# Side-chain swaps in a nanobody against a Pseudomonas phage tail assembly chaperone-like protein

The site on this target, a phage tail assembly chaperone-like domain-containing protein from an unclassified Pseudomonas, posed a problem of mixed chemistry. Its helices placed nonpolar side chains beside basic, acidic and amide groups, so a binder had to cover hydrocarbon without stranding charges. All structures and binding effects here were computed, not measured, and may be mistaken.

Target: MPALVDVADQDDERAADEERYWRDTEIESIKWLRERHRDETEQAQKNTLTVDQYKELLAYIQTLRDWPQLEGFPGAEHRPVAPPWIAEHIRSGH

Starting nanobody: QVQLQESGGGLVQPGGSLRLSCAASGSIDDNTLMGWYRQDPGKGRELVALILGDGSAWYAGSVKGRFTISRDNAKNTVYLEMSSLKPEDTAVYYCNATDLDPEPGEERFWGQGTQVTVSS

Predicted starting complex, target first:
């Protein structure tokens, strides 16, 4: 195998590893929203997220799980886009 | 272990309708999220619709108002009703179940899917 091909493969592997790490970190940062919603439901309390927000959260998490298989991977400019309201809730929930 | 089989694809004219089926060979947990995805050759997959444990649904913006996901628990089957089909809906369609907490680095297994072709 040519050495130039090996160098190009190493750069691709590094980008893919970075994007998987970003994806894992992103999921970890928002999972508490899903867990809070489930806890509120189990305790018969009013949910903090609306039904539509909860649906958007689950779709976003699923899209993040699949990021390595989505179009544009591992290009950071093609990352799944969070629902706009998530950033506000992340700051508020801590 | 549950195996999922897609069917119901075909060739249809723009504006037409199709119903896709996703049959499970084993029991599906009521809390399992089920989804439909689609993919053009050489491109990545797109999540099209999810059905939640309470039966409510989410849709991608590109199909909202035209597609309906549903589940028949008695038949262990998930459906995608597609109407007002457009040429850009042409793709292989896949169903899959969502594990809530997969092992790190685990990638999902995908079946062969069912081809939908919207052509004049």
């Amino acid at each position: 195998m040519p050495a130039l091909v090996d160098v190009a493969d190493q750069d691709d592997e590094r980008a893919a590893d970075e994007e998987r790490y970003w994806r894992d970190t992103e999921i970890e940062s928002i999972k508490w929203l899903r867990e809070r919603h489930r806890d509120e439901t189990e305790q018969a309390q009013k949910n903090t997220l609306t039904v539509d927000q909860y649906k958007e959260l689950l779709a976003y998490i699923q899209t993040l799980r699949d990021w390595p298989q989505l179009e544009g991977f591992p290009g950071a400019e093609h990352r799944p886009v969070a629902p706009p309201w998530i950033a506000e809730h992340i700051r508020s929930g801590h | 272990q549950v195996q999922l089989q897609e069917s119901g694809g075909g060739l249809v004219q723009p504006g037409g309708s199709l119903r896709l089926s996703c049959a499970a060979s084993g029991s599906i947990d009521d809390n399992t999220l089920m989804g439909w995805y689609r993919q053009d050759p050489g491109k990545g997959r797109e999540l099209v619709a999810l059905i939640l444990g309470d039966g409510s649904a989410w849709y991608a913006g590109s199909v909202k108002g035209r597609f309906t996901i549903s589940r028949d628990n008695a038949k262990n089957t998930v459906y995608l009703e597609m109407s007002s089909l457009k040429p850009e809906d042409t793709a292989v369609y896949y169903c899959n179940a969502t594990d809530l907490d997969p092992e790190p680095g685990e990638e999902r297994f995908w079946g062969q899917g069912t081809q939908v072709t919207v052509s004049s």

Numbering was sequential along each chain, not by an antibody scheme. Each round altered the incumbent, the best binder so far.

## L33→I + W58→D

Binder L33 (CDR1) grazed target L58, and binder W58 (CDR2) packed on target K55 and A59. With both swaps, predicted association deteriorated. No reliable pose emerged, possibly because aspartate could not replace the broad indole surface.

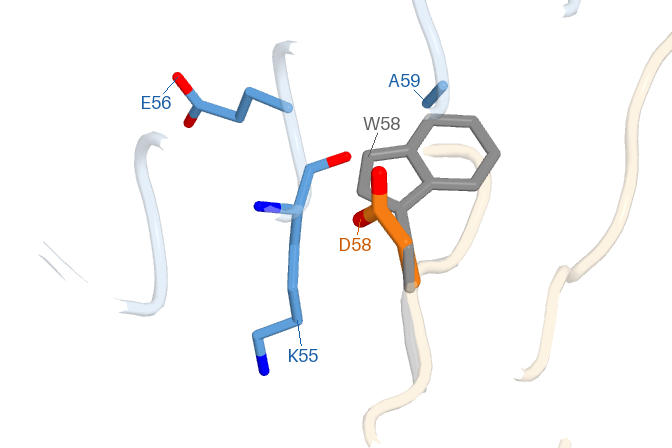
W58→D on the earlier pose near target K55, E56 and A59, with the old side chain gray, the new one orange and the target blue. Only one of the repeated predictions is pictured each time, with dashes for its possible hydrogen bonds; the text counts only contacts that most of the models share.

## S56→F + T98→F

S56 (CDR2) brushed target K55, while T98 (CDR3) packed against and hydrogen-bonded to target Q62. The variant was a weaker predicted binder than the incumbent. Its placement was uncertain, and either ring may have crowded the interface.

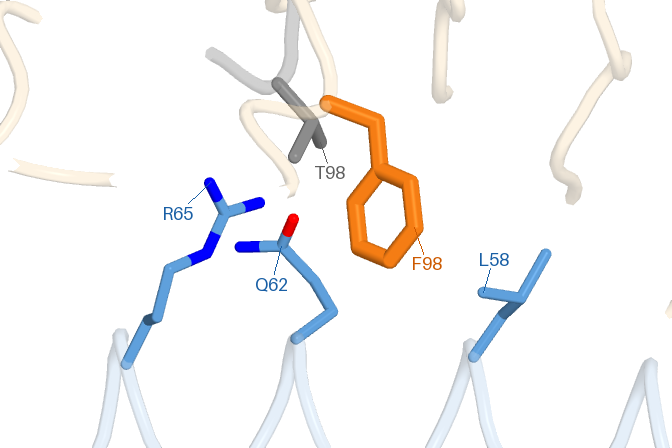
T98→F near target L58, Q62 and R65.

## L50→R

L50 (CDR2) rested on target A59 and Q62. Arginine here was expected to lower affinity. The model found no convincing pose, suggesting that this patch accommodated charge poorly.

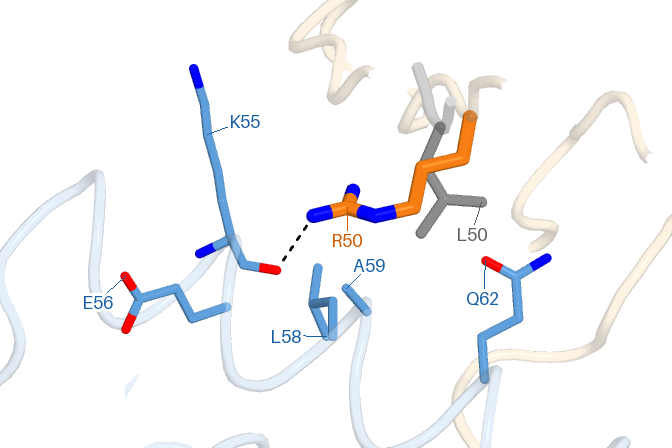
L50→R near target K55, L58, A59 and Q62.

## L50→F + R108→I

Alongside L50 on target A59 and Q62, this round changed R108 (CDR3), which formed a salt bridge with target D66 but lay near the like-charged target R65. The pair was expected to improve binding and became the incumbent. F50 covered target K55, L58 and A59, and I108 packed on target R65. Broader packing, relieved repulsion or both may have helped.

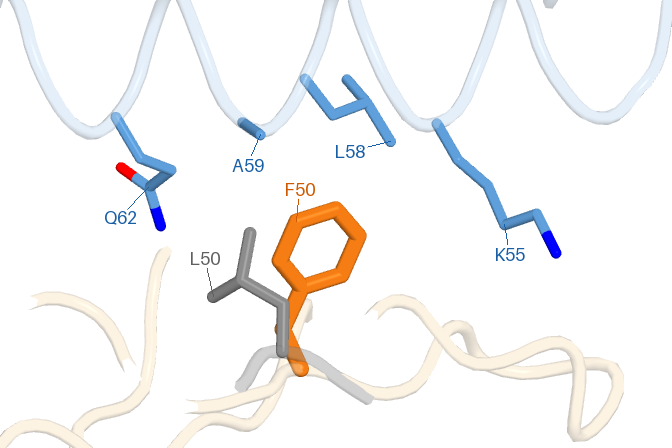
L50→F near target K55, L58, A59 and Q62.

## F50→L + W58→H

F50 and W58 both lay against target K55 and A59, with F50 also reaching target L58. Computationally, the variant bound very unfavorably compared with the incumbent. No dependable pose remained, perhaps because both swaps shrank the cover over one patch.

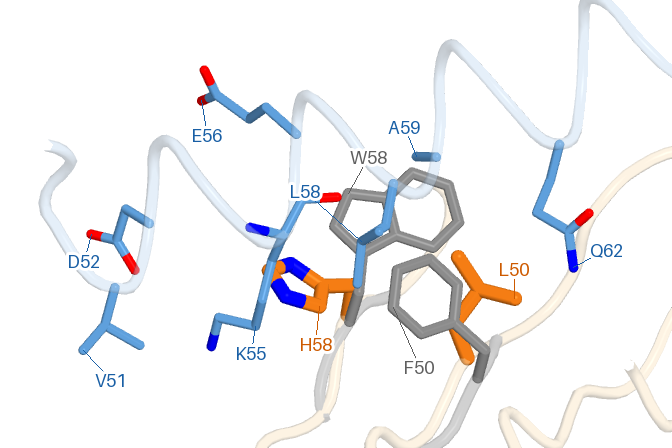
F50→L + W58→H on the earlier pose near target K55, L58 and A59.

## L100→Y + P102→Y

In CDR3, L100 packed on target L58 and made a backbone hydrogen bond to target R34, while P102 skimmed target R34 and R65. With the tyrosines, predicted association held, and the incumbent stayed. Y100 kept the backbone bond and packed on target R38, and Y102 met target I27 and R65. Binder T98 lost its packing on target Q62, so gains and losses may have cancelled.

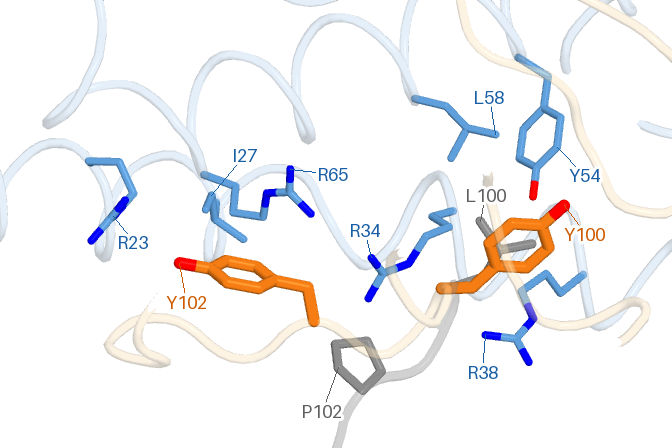
L100→Y + P102→Y near target I27, R34, R38 and R65.

## I108→Q

I108 packed on target R65. The glutamine variant was a stronger predicted binder and replaced the incumbent. Q108 kept that packing, while binder E106 gained a salt bridge to target R34 and binder L100 a backbone hydrogen bond to target R38. A neutral amide plausibly suited these charged surroundings and let CDR3 settle differently.

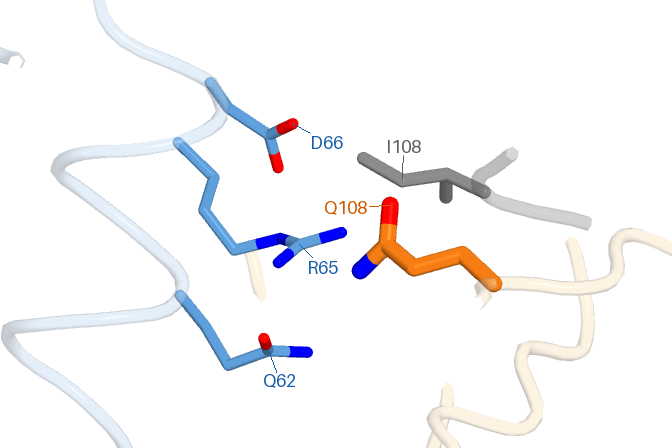
I108→Q near target Q62, R65 and D66.

## S56→R

S56 lightly touched target V51 and K55. Arginine here was expected to lower affinity sharply. The binder could not be placed reliably; excess bulk, perhaps compounded by repulsion from target K55, was a possible cause.

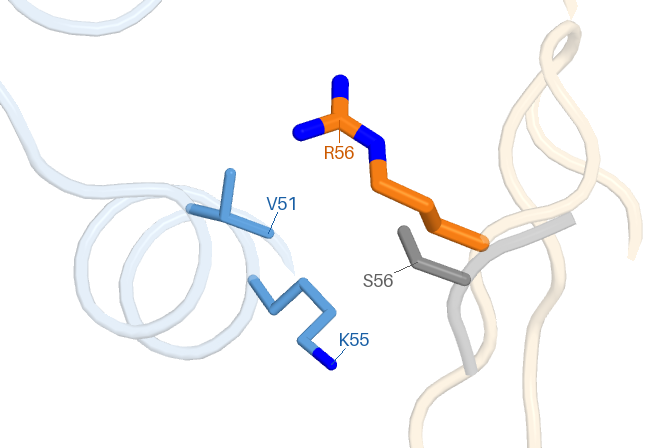
S56→R near target V51 and K55.

## F50→L + E106→D

F50 covered target K55, L58 and A59, while E106 (CDR3) formed salt bridges with target R34 and R65. The swaps were expected to improve binding greatly and were carried forward. L50 packed on target L58, A59 and Q62, D106 kept the salt bridges, and binder N31 gained a hydrogen bond to target R38. The shorter acid may have drawn the loop closer, although neither swap was tested alone.

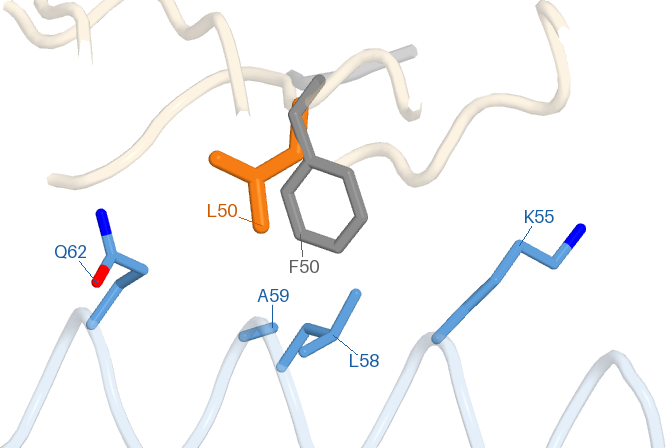
F50→L near target K55, L58, A59 and Q62.

## L50→A + S56→K

L50 sat against target L58, A59 and Q62, and S56 grazed target K55. Computationally, this variant bound far less favorably than the incumbent. It had no trustworthy pose. Alanine may have left a cavity, and lysine added bulk and like charge near target K55.

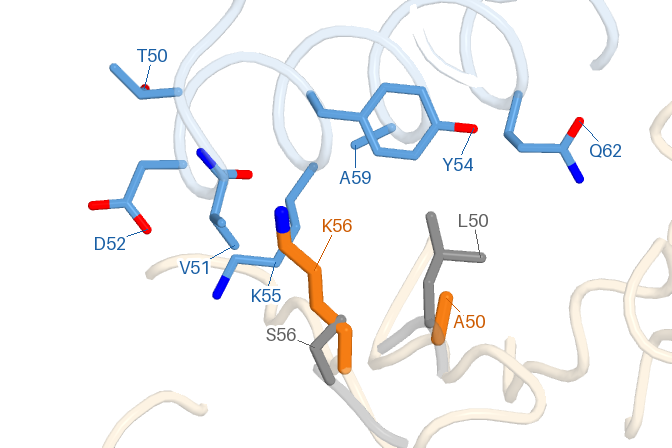
L50→A + S56→K on the earlier pose near target V51, K55, A59 and Q62.

## L33→I + D106→S

L33 packed on target L58 and Q62, and D106 bridged target R34 and R65. With these swaps, predicted association deteriorated severely. I33 only brushed its former partners, and S106 made no lasting contact. Both looser packing and the missing charge probably mattered.

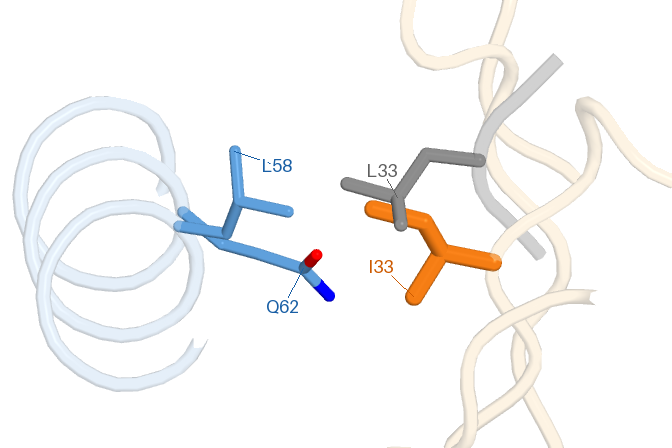
L33→I near target L58 and Q62.

## D106→S + Q108→R

D106 paired with target R34 and R65, while Q108 skimmed target Q62 and R65. The variant was a much weaker predicted binder. S106 managed only a hydrogen bond to target R65. R108 regained its salt bridge to target D66, but binder R45 lost its own. Removing an acid and adding a base near target R65 likely upset the charge balance.

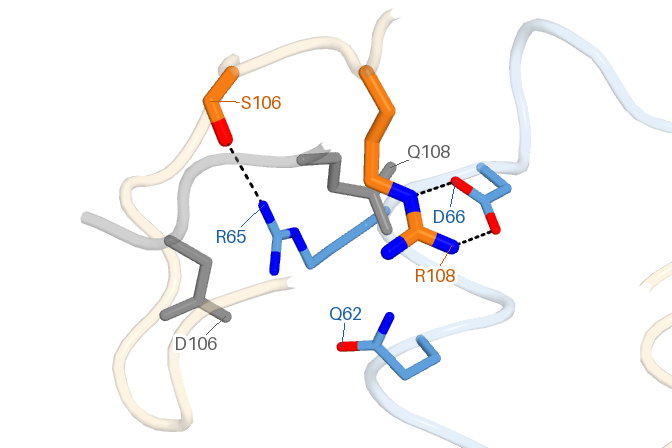
D106→S + Q108→R near target Q62, R65 and D66, with the old binder laid onto the new pose.

## S56→D + D106→P

S56 lay at the edge of target K55, and D106 held target R34 and R65. The swaps were expected to lower affinity substantially. D56 only grazed target V51 and K55, and P106 had no steady partner. The new acid apparently could not compensate for the lost one.

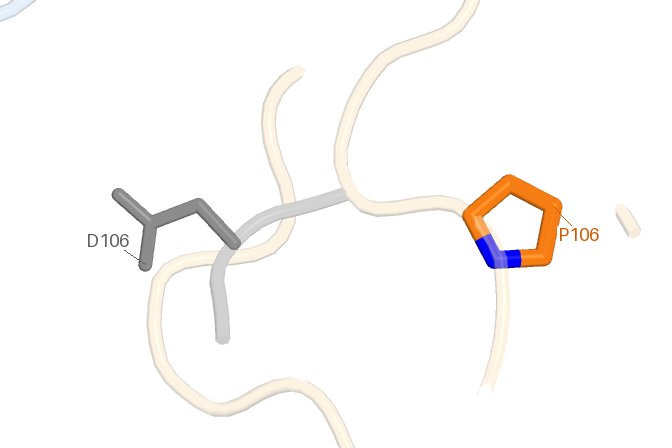
D106→P, with the old binder laid onto the new pose and no target residue close enough to draw.

## T98→H + Q108→L

T98 hydrogen-bonded to and packed on target Q62, while Q108 lightly contacted target Q62 and R65. The pair was expected to weaken binding greatly. No credible pose resulted. Histidine may have been too large, and leucine too nonpolar for its surroundings.

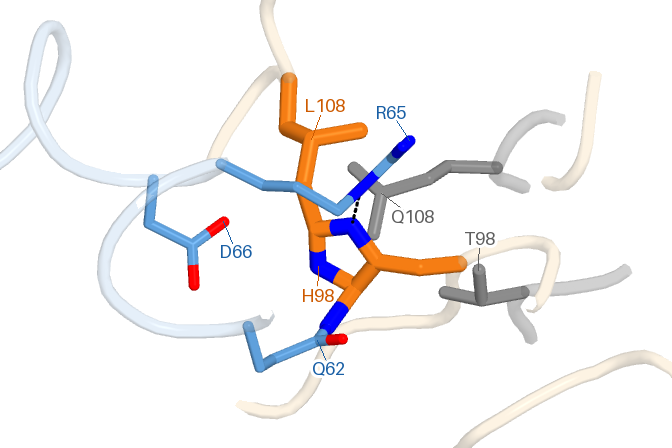
T98→H + Q108→L near target Q62, R65 and D66.

## L50→K + N96→Y

L50 covered target L58, A59 and Q62, and N96 (CDR3) brushed target Q62. Computationally, the variant bound much less favorably than the incumbent. Its pose was unresolved. Lysine, like arginine earlier, put charge on a largely nonpolar patch, though tyrosine's bulk could also have contributed.

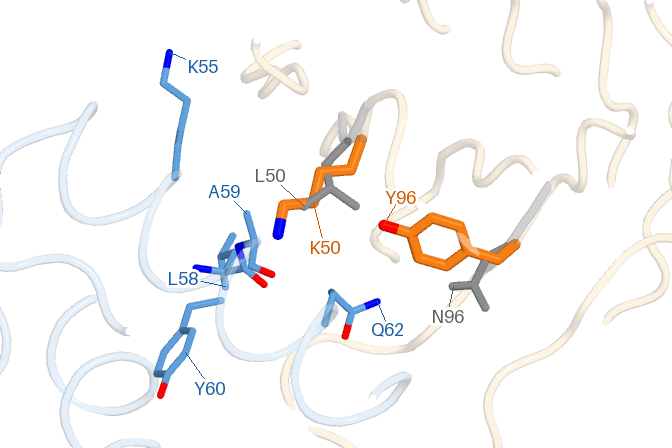
L50→K + N96→Y on the earlier pose near target L58, A59 and Q62.

## L100→I + D106→L

The L100 backbone hydrogen-bonded to target R38, and D106 bridged target R34 and R65. With these swaps, predicted association fell steeply. I100 shifted its backbone bond to target R34 and packed on target R34 and L58, while L106 found no stable contact. Losing the carboxylate was again the likelier cause.

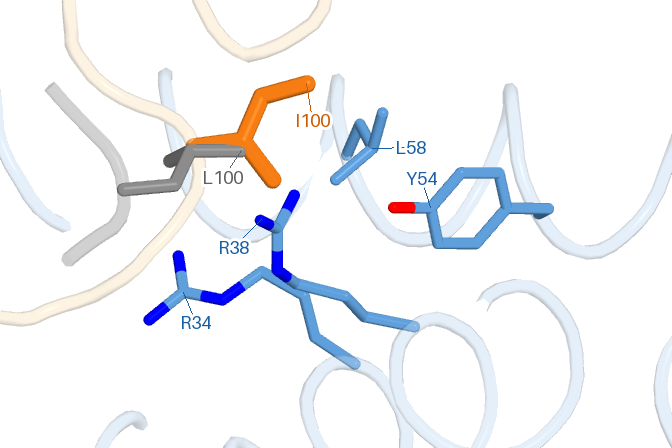
L100→I near target R34, R38, Y54 and L58.

## W58→Y + D106→E

W58 packed on target K55 and A59, and D106 paired with target R34 and R65. The variant was a weaker predicted binder than the incumbent. Both positions kept their partners, but E106 also approached the like-charged target E35. That repulsion or the smaller ring could explain the decline.

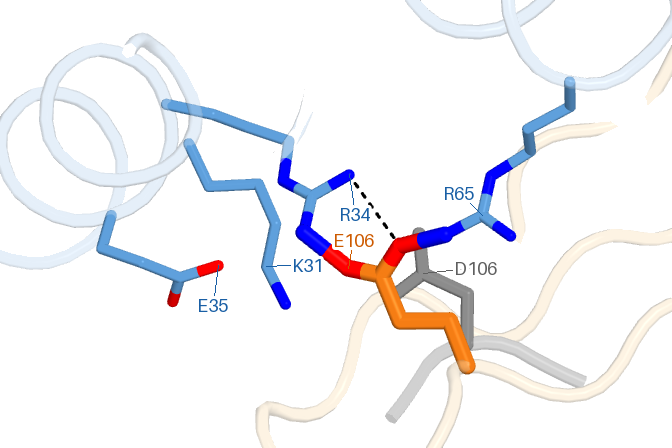
D106→E near target R34, E35 and R65.

## The resulting design and what the target favored

The best design came from the F50→L + E106→D round. It differed from the start only by E106→D + R108→Q, had a confidently modelled interface, and was predicted to bind far better.

Final nanobody: QVQLQESGGGLVQPGGSLRLSCAASGSIDDNTLMGWYRQDPGKGRELVALILGDGSAWYAGSVKGRFTISRDNAKNTVYLEMSSLKPEDTAVYYCNATDLDPEPGDEQFWGQGTQVTVSS

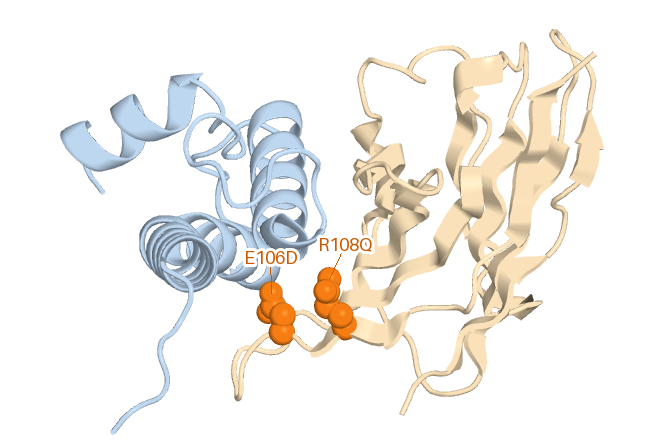
The final complex, with the target pale blue, the binder pale orange and side chains that differ from the start as orange spheres.

The predictions favored an acid, probably aspartate, at binder position 106 between target R34 and R65. Every variant that removed this charge fared far worse, although each carried a second swap. At binder position 108, glutamine was preferred to isoleucine, and neutral polarity appeared to suit the neighborhood of target R65.

They also favored nonpolar cover over target L58, A59 and the stem of K55, supplied by binder L33, L50, L52 and W58. Small, polar T98 in the binder engaged target Q62. Binder framework residues Y37 and R45, never varied, added a hydrogen bond to target Q62 and a salt bridge to target D66, respectively.

Single swaps argued against arginine at binder positions 50 and 56. Paired swaps suggested, less firmly, avoiding lysine or alanine at 50, other replacements for S56, rings at 98 and smaller side chains at 58.